Side-chain swaps in a nanobody against a Clostridiaceae transporter

A cysteine on one of the target's helices lay where the nanobody's CDR2 and CDR3 loops met, on a surface that mixed hydrophobic and acidic side chains. The target was a transporter from Clostridiaceae, possibly a single domain of it. All structures were computed, and each outcome reflects a model's assessment of the interface rather than a measurement.

Target sequence: MKKRFMIEQCRRLGIIHQEESEELKQEDELNSKWLIIHNDGHKELMNDFVKFLKSTDNEEKRVAKKWLKKSIKKSNDIIKKLDAKYNDFVNDEVMNQEDERIYHMNDGAICIAYTLINIIDKSKYISKLK

Starting nanobody: QVQLVESGGGLVQPGGSLRLSCAASGFNISEYHLYWVRQAPGKGPEWLSHMFVNGNRAKYTDSVKGRFTISRDNAKNTLYLQMNSLKPDDTAVYYCVARDGVFLRPRYWGQGTQVTVSS

Co-folded model of the target and the binder:
Amino acid sequence: MKKRFMIEQCRRLGIIHQEESEELKQEDELNSKWLIIHNDGHKELMNDFVKFLKSTDNEEKRVAKKWLKKSIKKSNDIIKKLDAKYNDFVNDEVMNQEDERIYHMNDGAICIAYTLINIIDKSKYISKLK
Amino acid sequence: QVQLVESGGGLVQPGGSLRLSCAASGFNISEYHLYWVRQAPGKGPEWLSHMFVNGNRAKYTDSVKGRFTISRDNAKNTLYLQMNSLKPDDTAVYYCVARDGVFLRPRYWGQGTQVTVSS
């Protein structure tokens, strides 16, 4: 795996996510605010991943994928705890704003981590839309 | 290629129940934000429920909270809406909507299924 390729993919995805967040500010739909925070979760995970890639000389695919899978597990555990704290889908209990932010940040982190694993496995640039 | 197909609509009496299904093809629903939206004749779209990509967190608009439940089965690639205690005001075309979890790209809409609540 070429870590320069992965760092460039993270940079390009960051530009796309910034553009999407600007567009979401203009939409009037349920939870647009939380979708923007979901995109912030992408950025945070990608920043941490780039730091990891720069901190190691090992370019084996399994090393990068292991880091991403550990991150997915950590974020899933956080989401499970929050789901349990706020009970279930029919509960109208309002999640406090910090917990809701943490939820959506981790939701975003999981999504981009799986996408980065897919990029590693296929060694392909992901286009925005075809 | 991307396709969402709703089913399970029909005619039901007030107080009845229906379960809507939305079968997805061309993508994995586990990677998408999922919504139910309805549109009554002469009205704008009403966004009823949102299921986030990961976990079980779901949100509902006030008009359906406590009566409707969004759920998904990732193995069957299908989204559901369980509708209980139906009222005439619930009469509408019901759409499922998917929004990409990574790119937040354009929403994909199903063709809709008619729900009619009448005596």
């Amino acid at each position: 795996m070429k870590k320069r390729f992965m760092i460039e993919q993270c940079r390009r995805l960051g530009i796309i996510h910034q553009e999407e967040s600007e567009e979401l500010k203009q939409e009037d739909e349920l939870n647009s605010k939380w979708l923007i925070i979901h995109n912030d979760g992408h950025k945070e995970l990608m920043n941490d991943f780039v730091k990891f890639l720069k901190s190691t000389d090992n370019e084996e695919k399994r090393v990068a994928k292991k880091w991403l899978k550990k991150s997915i597990k950590k974020s899933n555990d956080i989401i499970k705890k929050l789901d349990a704290k706020y009970n279930d889908f029919v509960n109208d209990e309002v999640m406090n704003q910090e917990d809701e932010r943490i939820y959506h940040m981790n939701d975003g982190a999981i999504c981009i981590a799986y996408t980065l694993i897919n990029i590693i496995d296929k060694s392909k640039y992901i286009s925005k839309l075809k | 290629q991307v396709q969402l197909v709703e089913s399970g609509g029909g005619l039901v009496q007030p107080g009845g129940s229906l379960r809507l299904s939305c079968a997805a093809s061309g993508f994995n629903i586990s990677e998408y934000h999922l919504y139910w939206v309805r549109q009554a004749p002469g009205k704008g779209p009403e966004w009823l429920s949102h299921m986030f990509v990961n976990g079980n967190r779901a949100k509902y608009t006030d008009s359906v909270k406590g009566r409707f439940t969004i759920s998904r089965d990732n193995a069957k690639n299908t989204l559901y809406l369980q509708m209980n205690s139906l009222k005439p005001d619930d009469t509408a075309v019901y759409y499922c909507v998917a929004r990409d979890g990574v790119f937040l790209r354009p929403r994909y809409w199903g063709q809709g299924t008619q729900v009619t609540v009448s005596s």

Numbering is sequential along each chain and follows no antibody scheme. Every swap was made in the binder, on the best design so far, called the baseline.

The first design combined F103T+L104M in CDR3. Binder Phe103 had rested against target Leu13, Ile16 and Lys128, and Leu104 against target Leu35. Predicted affinity was about the same, and the baseline stayed. The threonine only grazed the target, while the methionine lay against Leu35 and His38 and made a backbone hydrogen bond to Glu20. A gain at one position may have offset a loss at the other.

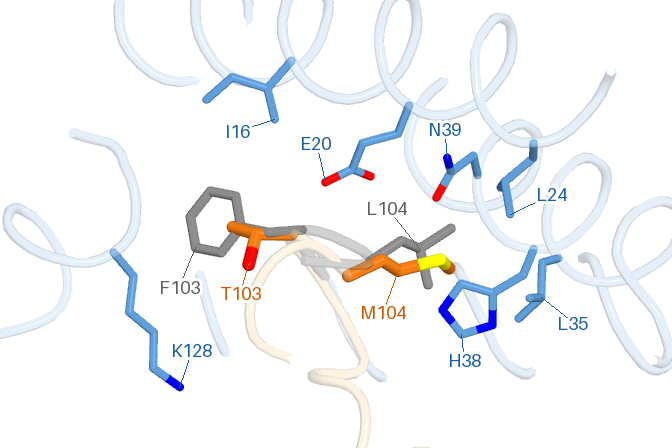
F103T+L104M near target Ile16, Glu20, Leu35 and His38, with old side chains gray, new ones orange and target residues blue. Each close-up shows one of several predicted models, with close polar atoms joined by dashes; the text goes by what most predictions agree on, which may be fewer bonds.

In G101A+R107K, binder Gly101 had hydrogen-bonded through its backbone to target His38 and His42, and Arg107 had formed a salt bridge with target Glu27. The pair was predicted to improve binding and became the baseline. Ala101 kept the backbone bonds and added packing on target Cys111, whereas Lys107 had no stable partner. The methyl group plausibly filled a small hydrophobic space, although neither swap was tested alone.

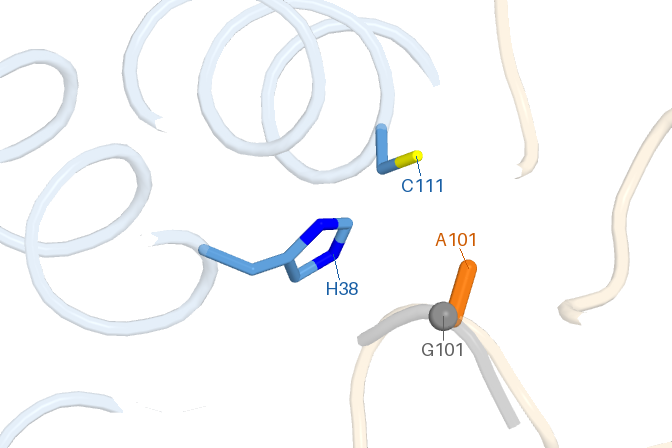
G101A with target His38 and Cys111.

Y35I+F103L replaced binder Tyr35, which only brushed target Leu35, and Phe103, which sat against target Leu13, Ile16, Ile126 and Lys128. The design came out behind in the prediction. Ile35 made no lasting contact, Leu103 only skimmed the patch, and binder His33 lost its packing on target Leu35 and His38. The tyrosine may have helped to position His33.

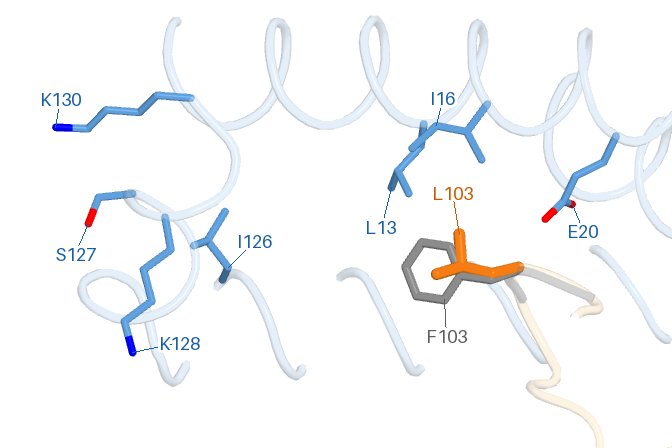
F103L with target Leu13, Ile16, Ile126 and Lys128.

R57N altered a CDR2 arginine that lay on target Met95 and Tyr103, paired with Glu100 and made a backbone hydrogen bond to Tyr103. Computed binding went down sharply. The asparagine retained only packing on Tyr103, and neighboring binder Asn56 lost its backbone bonds to target Asp83 and Tyr103. The short side chain probably could not span this surface, leaving the loop less well anchored.

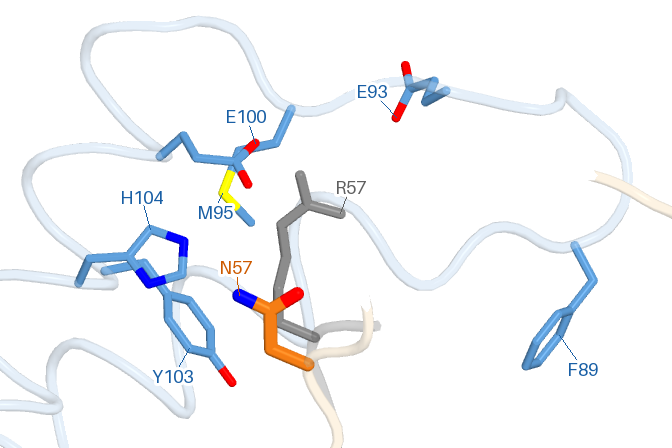
R57N with target Met95, Glu100 and Tyr103.

F52I+N54F changed binder Phe52, which packed against target Trp34 and His104, and Asn54, which hydrogen-bonded to target Asp107 and touched Ile110. It scored below the baseline. Ile52 contacted Tyr103 instead, and Phe54 spread over Asp107, Ile110, Cys111 and Tyr114 but could no longer bond through its side chain. Covering an aspartate without a polar partner may have been costly, as may removing the ring at 52.

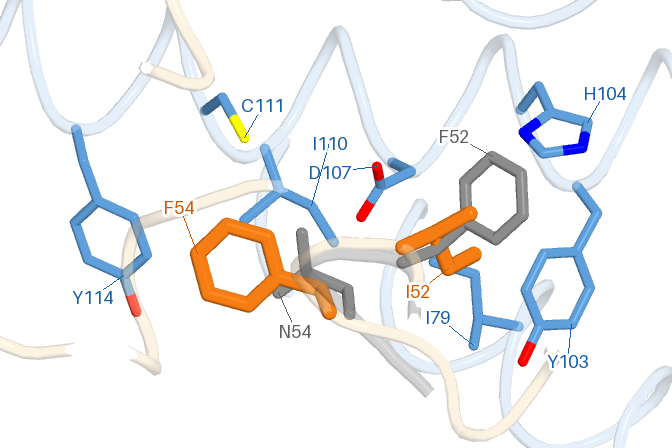
F52I+N54F with target Tyr103, His104, Asp107, Ile110 and Tyr114.

G55K+R99S replaced binder Gly55, which lightly touched target Ile79, Asp83 and Tyr103, and Arg99, which paired with target Glu29 and leaned on Leu35. Predicted affinity decreased greatly. The model could not place the binder with confidence, so no new contacts could be read. Loss of the salt bridge or of a glycine suited to a tight turn might account for this.

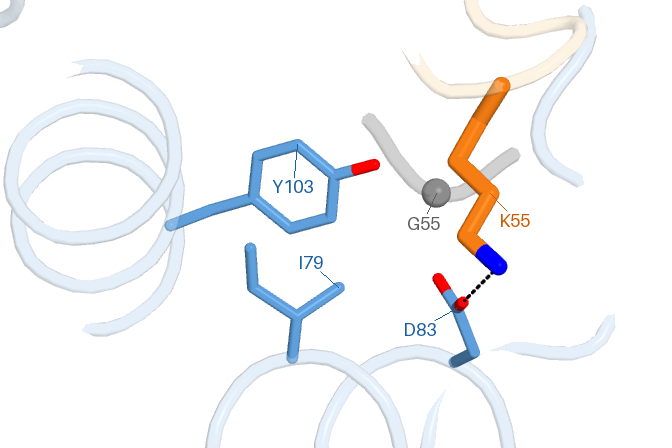
G55K with target Ile79, Asp83 and Tyr103.

K107N exchanged a CDR3 lysine that had no persistent contact with the target. Computed binding was essentially unchanged, and the lysine was kept. The asparagine found no partner either, suggesting that this position contributed little.

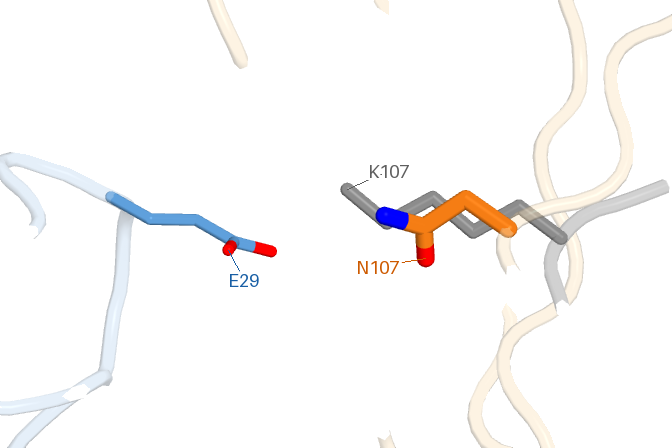
K107N with target Glu29.

N56D placed a negative charge at a binder residue whose backbone hydrogen-bonded to target Asp83 and Tyr103. The swap was predicted to impair binding. The aspartate lost those bonds and stayed in only marginal contact. Since the two side chains are nearly the same size, repulsion from target Asp83 and nearby Asp88 was the likely cause.

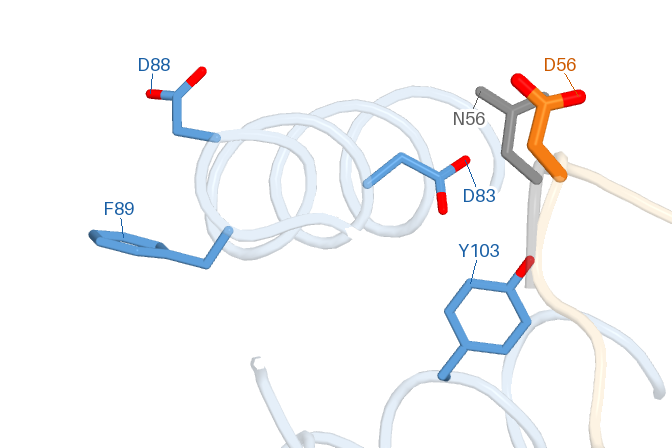
N56D with target Asp83, Asp88 and Tyr103.

K59E reversed the charge of a binder lysine that formed a salt bridge with target Glu100 and lay along Asn31 and Trp34. Predicted affinity decreased. The glutamate hydrogen-bonded to Trp34 but sat close to Glu100, and trading attraction for repulsion probably outweighed the new bond.

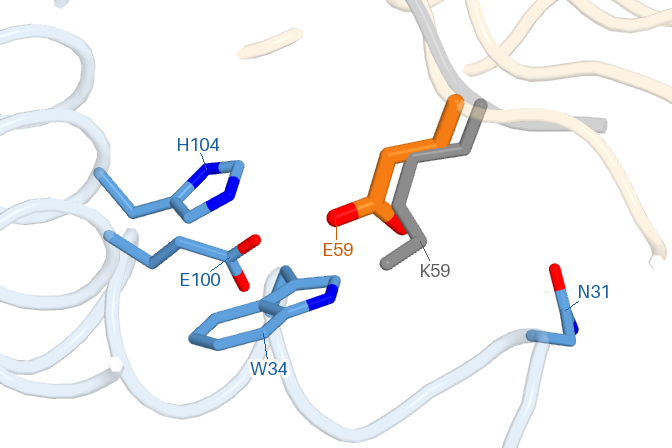
K59E with target Asn31, Trp34 and Glu100.

F52R put an arginine in place of the binder ring that rested on target Trp34 and His104. The design scored far below the baseline. Arg52 gained a salt bridge with Glu100 and a hydrogen bond to His104, but it left Trp34, and binder Arg57 lost its packing on target Met95 and its backbone bond to Tyr103. The new arginine may have crowded Arg57 and Lys59, which already engaged that glutamate.

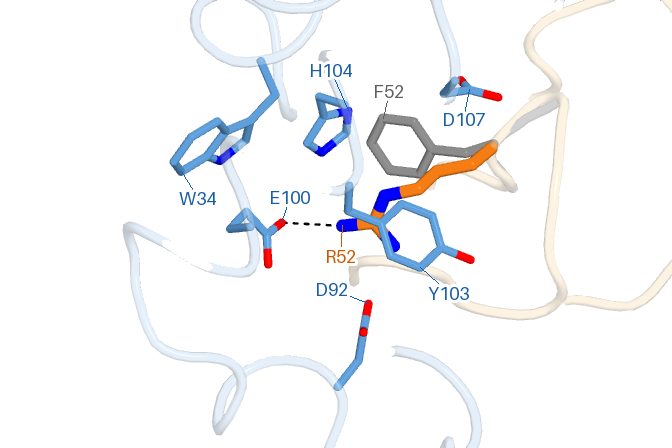
F52R with target Trp34, Glu100, Tyr103 and His104.

In H50N+F103I, binder His50 had touched target Leu35, and Phe103 had covered the patch around target Leu13, Ile16 and Ile126. Computed binding went down. Asn50 made only glancing contact with Asn31, Ile103 reached just Ile16, and binder His33 again came away from target Leu35 and His38. Reduced packing was a plausible cause, but it could not be assigned to either swap.

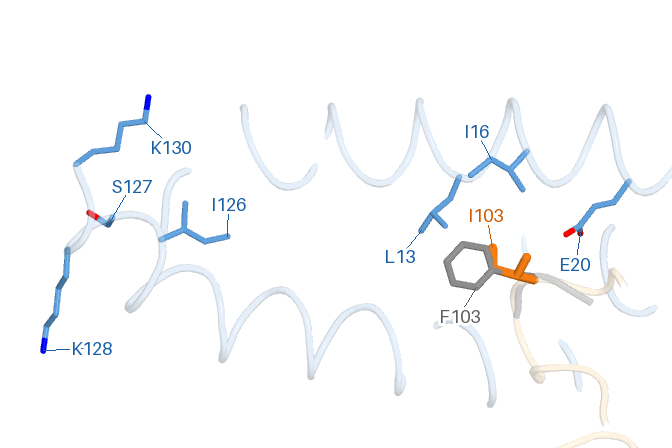
F103I with target Leu13, Ile16 and Ile126.

G55A+L104N changed binder Gly55, at the edge of target Ile79, Asp83 and Tyr103, and Leu104, which packed against target Leu35. The pair came out behind in the prediction. Ala55 had no stable contact, and Asn104 lay against Glu20 instead of Leu35. The polar side chain may have suited the leucine poorly, or the added methyl may have strained CDR2, where Asn56 lost its backbone bond to target Asp83.

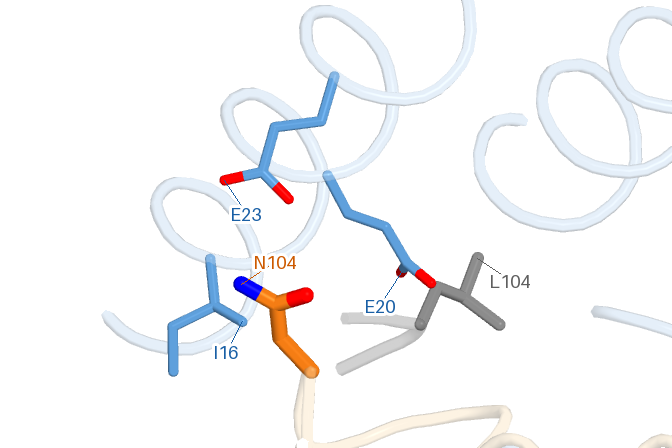
L104N with target Ile16, Glu20 and Glu23, the old binder overlaid on the new pose.

Y35L+L104R replaced two binder residues near target Leu35, with Tyr35 touching it lightly and Leu104 firmly. It was predicted to impair binding. Arg104 formed salt bridges with target Glu20, Glu23 and Glu27, but neither new residue held on to the target leucine, and binder Ala101 lost its backbone bond to target His38. The ion pairs apparently did not repay those losses.

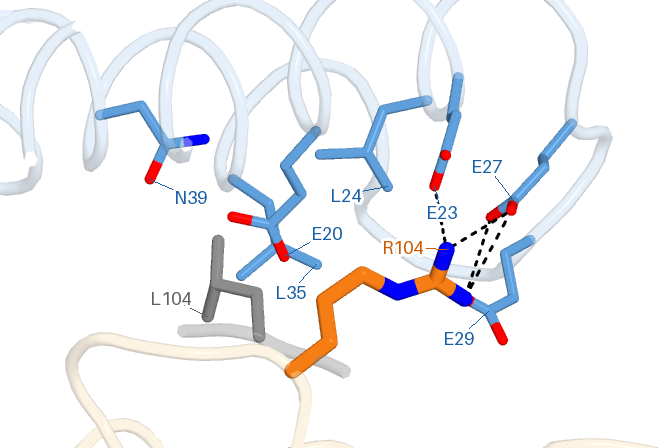
L104R with target Glu20, Glu23, Glu27 and Leu35.

R99D+L104V altered binder Arg99 and Leu104, both of which lay on target Leu35, the arginine also pairing with target Glu29. Predicted affinity decreased. Val104 still reached Leu35 and added a backbone bond to Glu20, whereas Asp99 made no lasting contact. The charge reversal near an acidic loop was therefore the likelier cause, though it was not isolated.

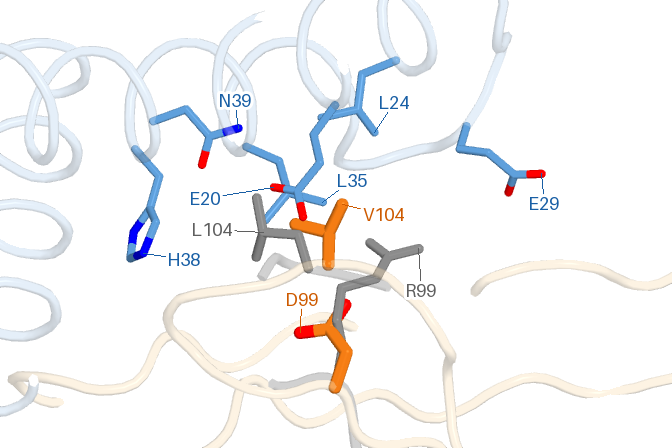
R99D+L104V with target Glu20, Glu29 and Leu35.

R57Y+P106F replaced binder Arg57, which engaged target Met95, Glu100 and Tyr103, and Pro106, which had no steady target partner. The design came out ahead in the prediction and became the baseline. Tyr57 nestled among Phe89, Met95, Glu100, Tyr103 and His104, hydrogen-bonded to Glu100 and kept the backbone bond to Tyr103. Phe106 stayed out of contact. The tyrosine's broader packing probably mattered more, although an effect of Phe106 on CDR3 shape could not be excluded.

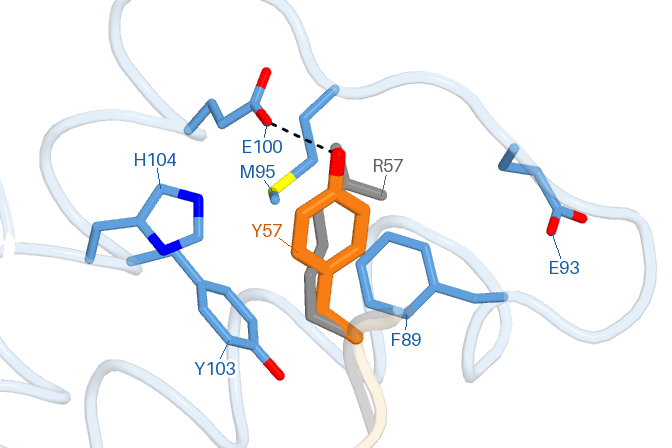
R57Y with target Phe89, Met95, Glu100, Tyr103 and His104.

N56P+Y57R changed binder Asn56, now hydrogen-bonded to target Asp83, Asp88 and Tyr103, and Tyr57, seated between target Phe89 and His104. Computed binding went down steeply. Pro56 only grazed the target, and Arg57 regained its salt bridge with Glu100 but lacked the backbone bond to Tyr103. Arginine had served here earlier, so the proline, which has no amide hydrogen and restricts the backbone, probably accounted for much of the drop.

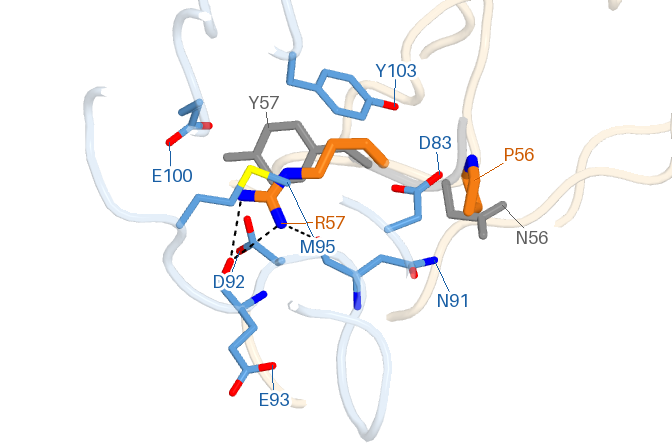
N56P+Y57R with target Asp83, Met95, Glu100 and Tyr103.

G55R+Y57S enlarged binder Gly55, which skirted target Ile79, Asp83 and Tyr103, and shortened Tyr57, which covered the surface around target Met95. It scored below the baseline. Arg55 packed on Tyr103, but Ser57 merely brushed Asp83, and binder Asn56 lost its hold on that aspartate. As with asparagine, a small residue at 57 seemed unable to fill the site.

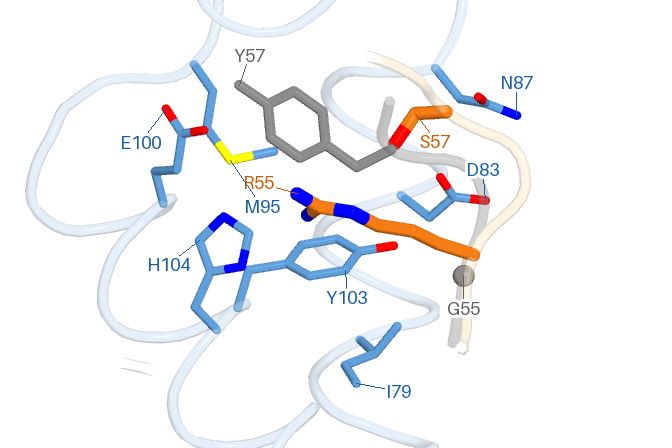
G55R+Y57S with target Asp83, Met95, Glu100 and Tyr103.

D100N neutralized a CDR3 aspartate that made no stable contact with the target. Predicted affinity increased, and the swap was carried forward. Asn100 had no direct partner either, but hydrogen bonds appeared from binder His33 to target His38, and from the backbones of binder Asn54 and Leu104 to target Tyr103 and Glu20, respectively. Its own contacts did not explain the gain; removing negative charge near an acidic surface may have helped.

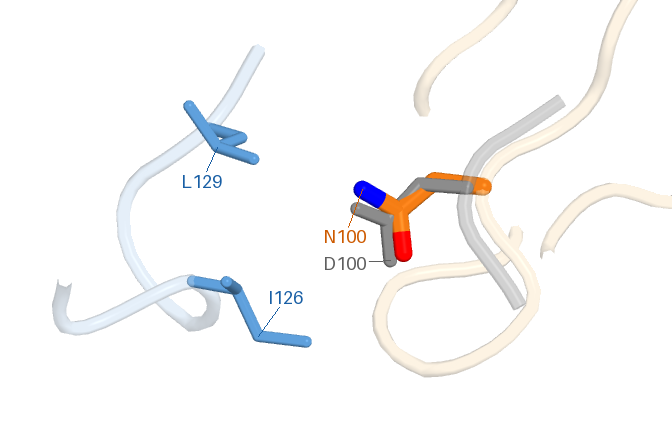
D100N with target Ile126 and Leu129.

The best design carried R57Y+D100N+G101A+P106F+R107K. It scored far above the starting nanobody, and its interface was predicted with confidence.

Final nanobody: QVQLVESGGGLVQPGGSLRLSCAASGFNISEYHLYWVRQAPGKGPEWLSHMFVNGNYAKYTDSVKGRFTISRDNAKNTLYLQMNSLKPDDTAVYYCVARNAVFLRFKYWGQGTQVTVSS

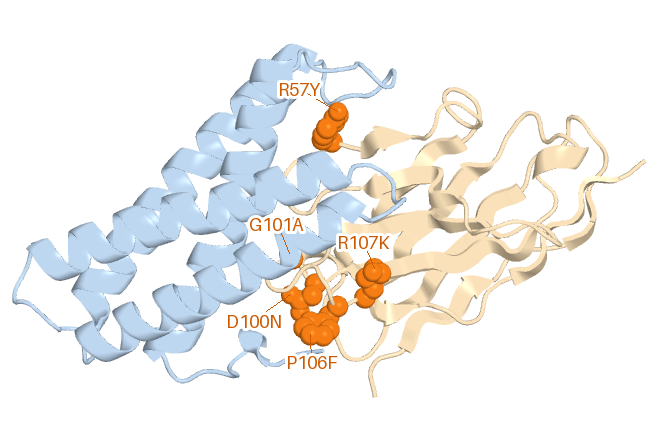
The final complex, with the target pale blue, the binder pale orange and side chains that differ from the start as orange spheres.

The predictions favored a CDR2 with a large side chain at 57, best of those tried a tyrosine, reaching target Met95, Glu100 and Tyr103. They also favored phenylalanine at 52 against target His104, a neutral asparagine at 56 beside target Asp83, and lysine at 59 opposite target Glu100. Asn54, bonded to target Asp107, and Gly55 appeared worth keeping, although both were changed only in pairs.

In CDR3, the preferred arrangement had arginine at 99 facing target Glu27 and Glu29, a neutral residue at 100, alanine at 101 beside Val102 on target Cys111, and a hydrophobic residue at 104 on target Leu35. Phe103 covered target Leu13 and Ile16 but was not shown to be essential, and position 107 tolerated lysine or asparagine. The predictions disfavored acidic side chains near the target's carboxylates, small residues at 57, proline at 56, and new salt bridges gained at the expense of existing packing.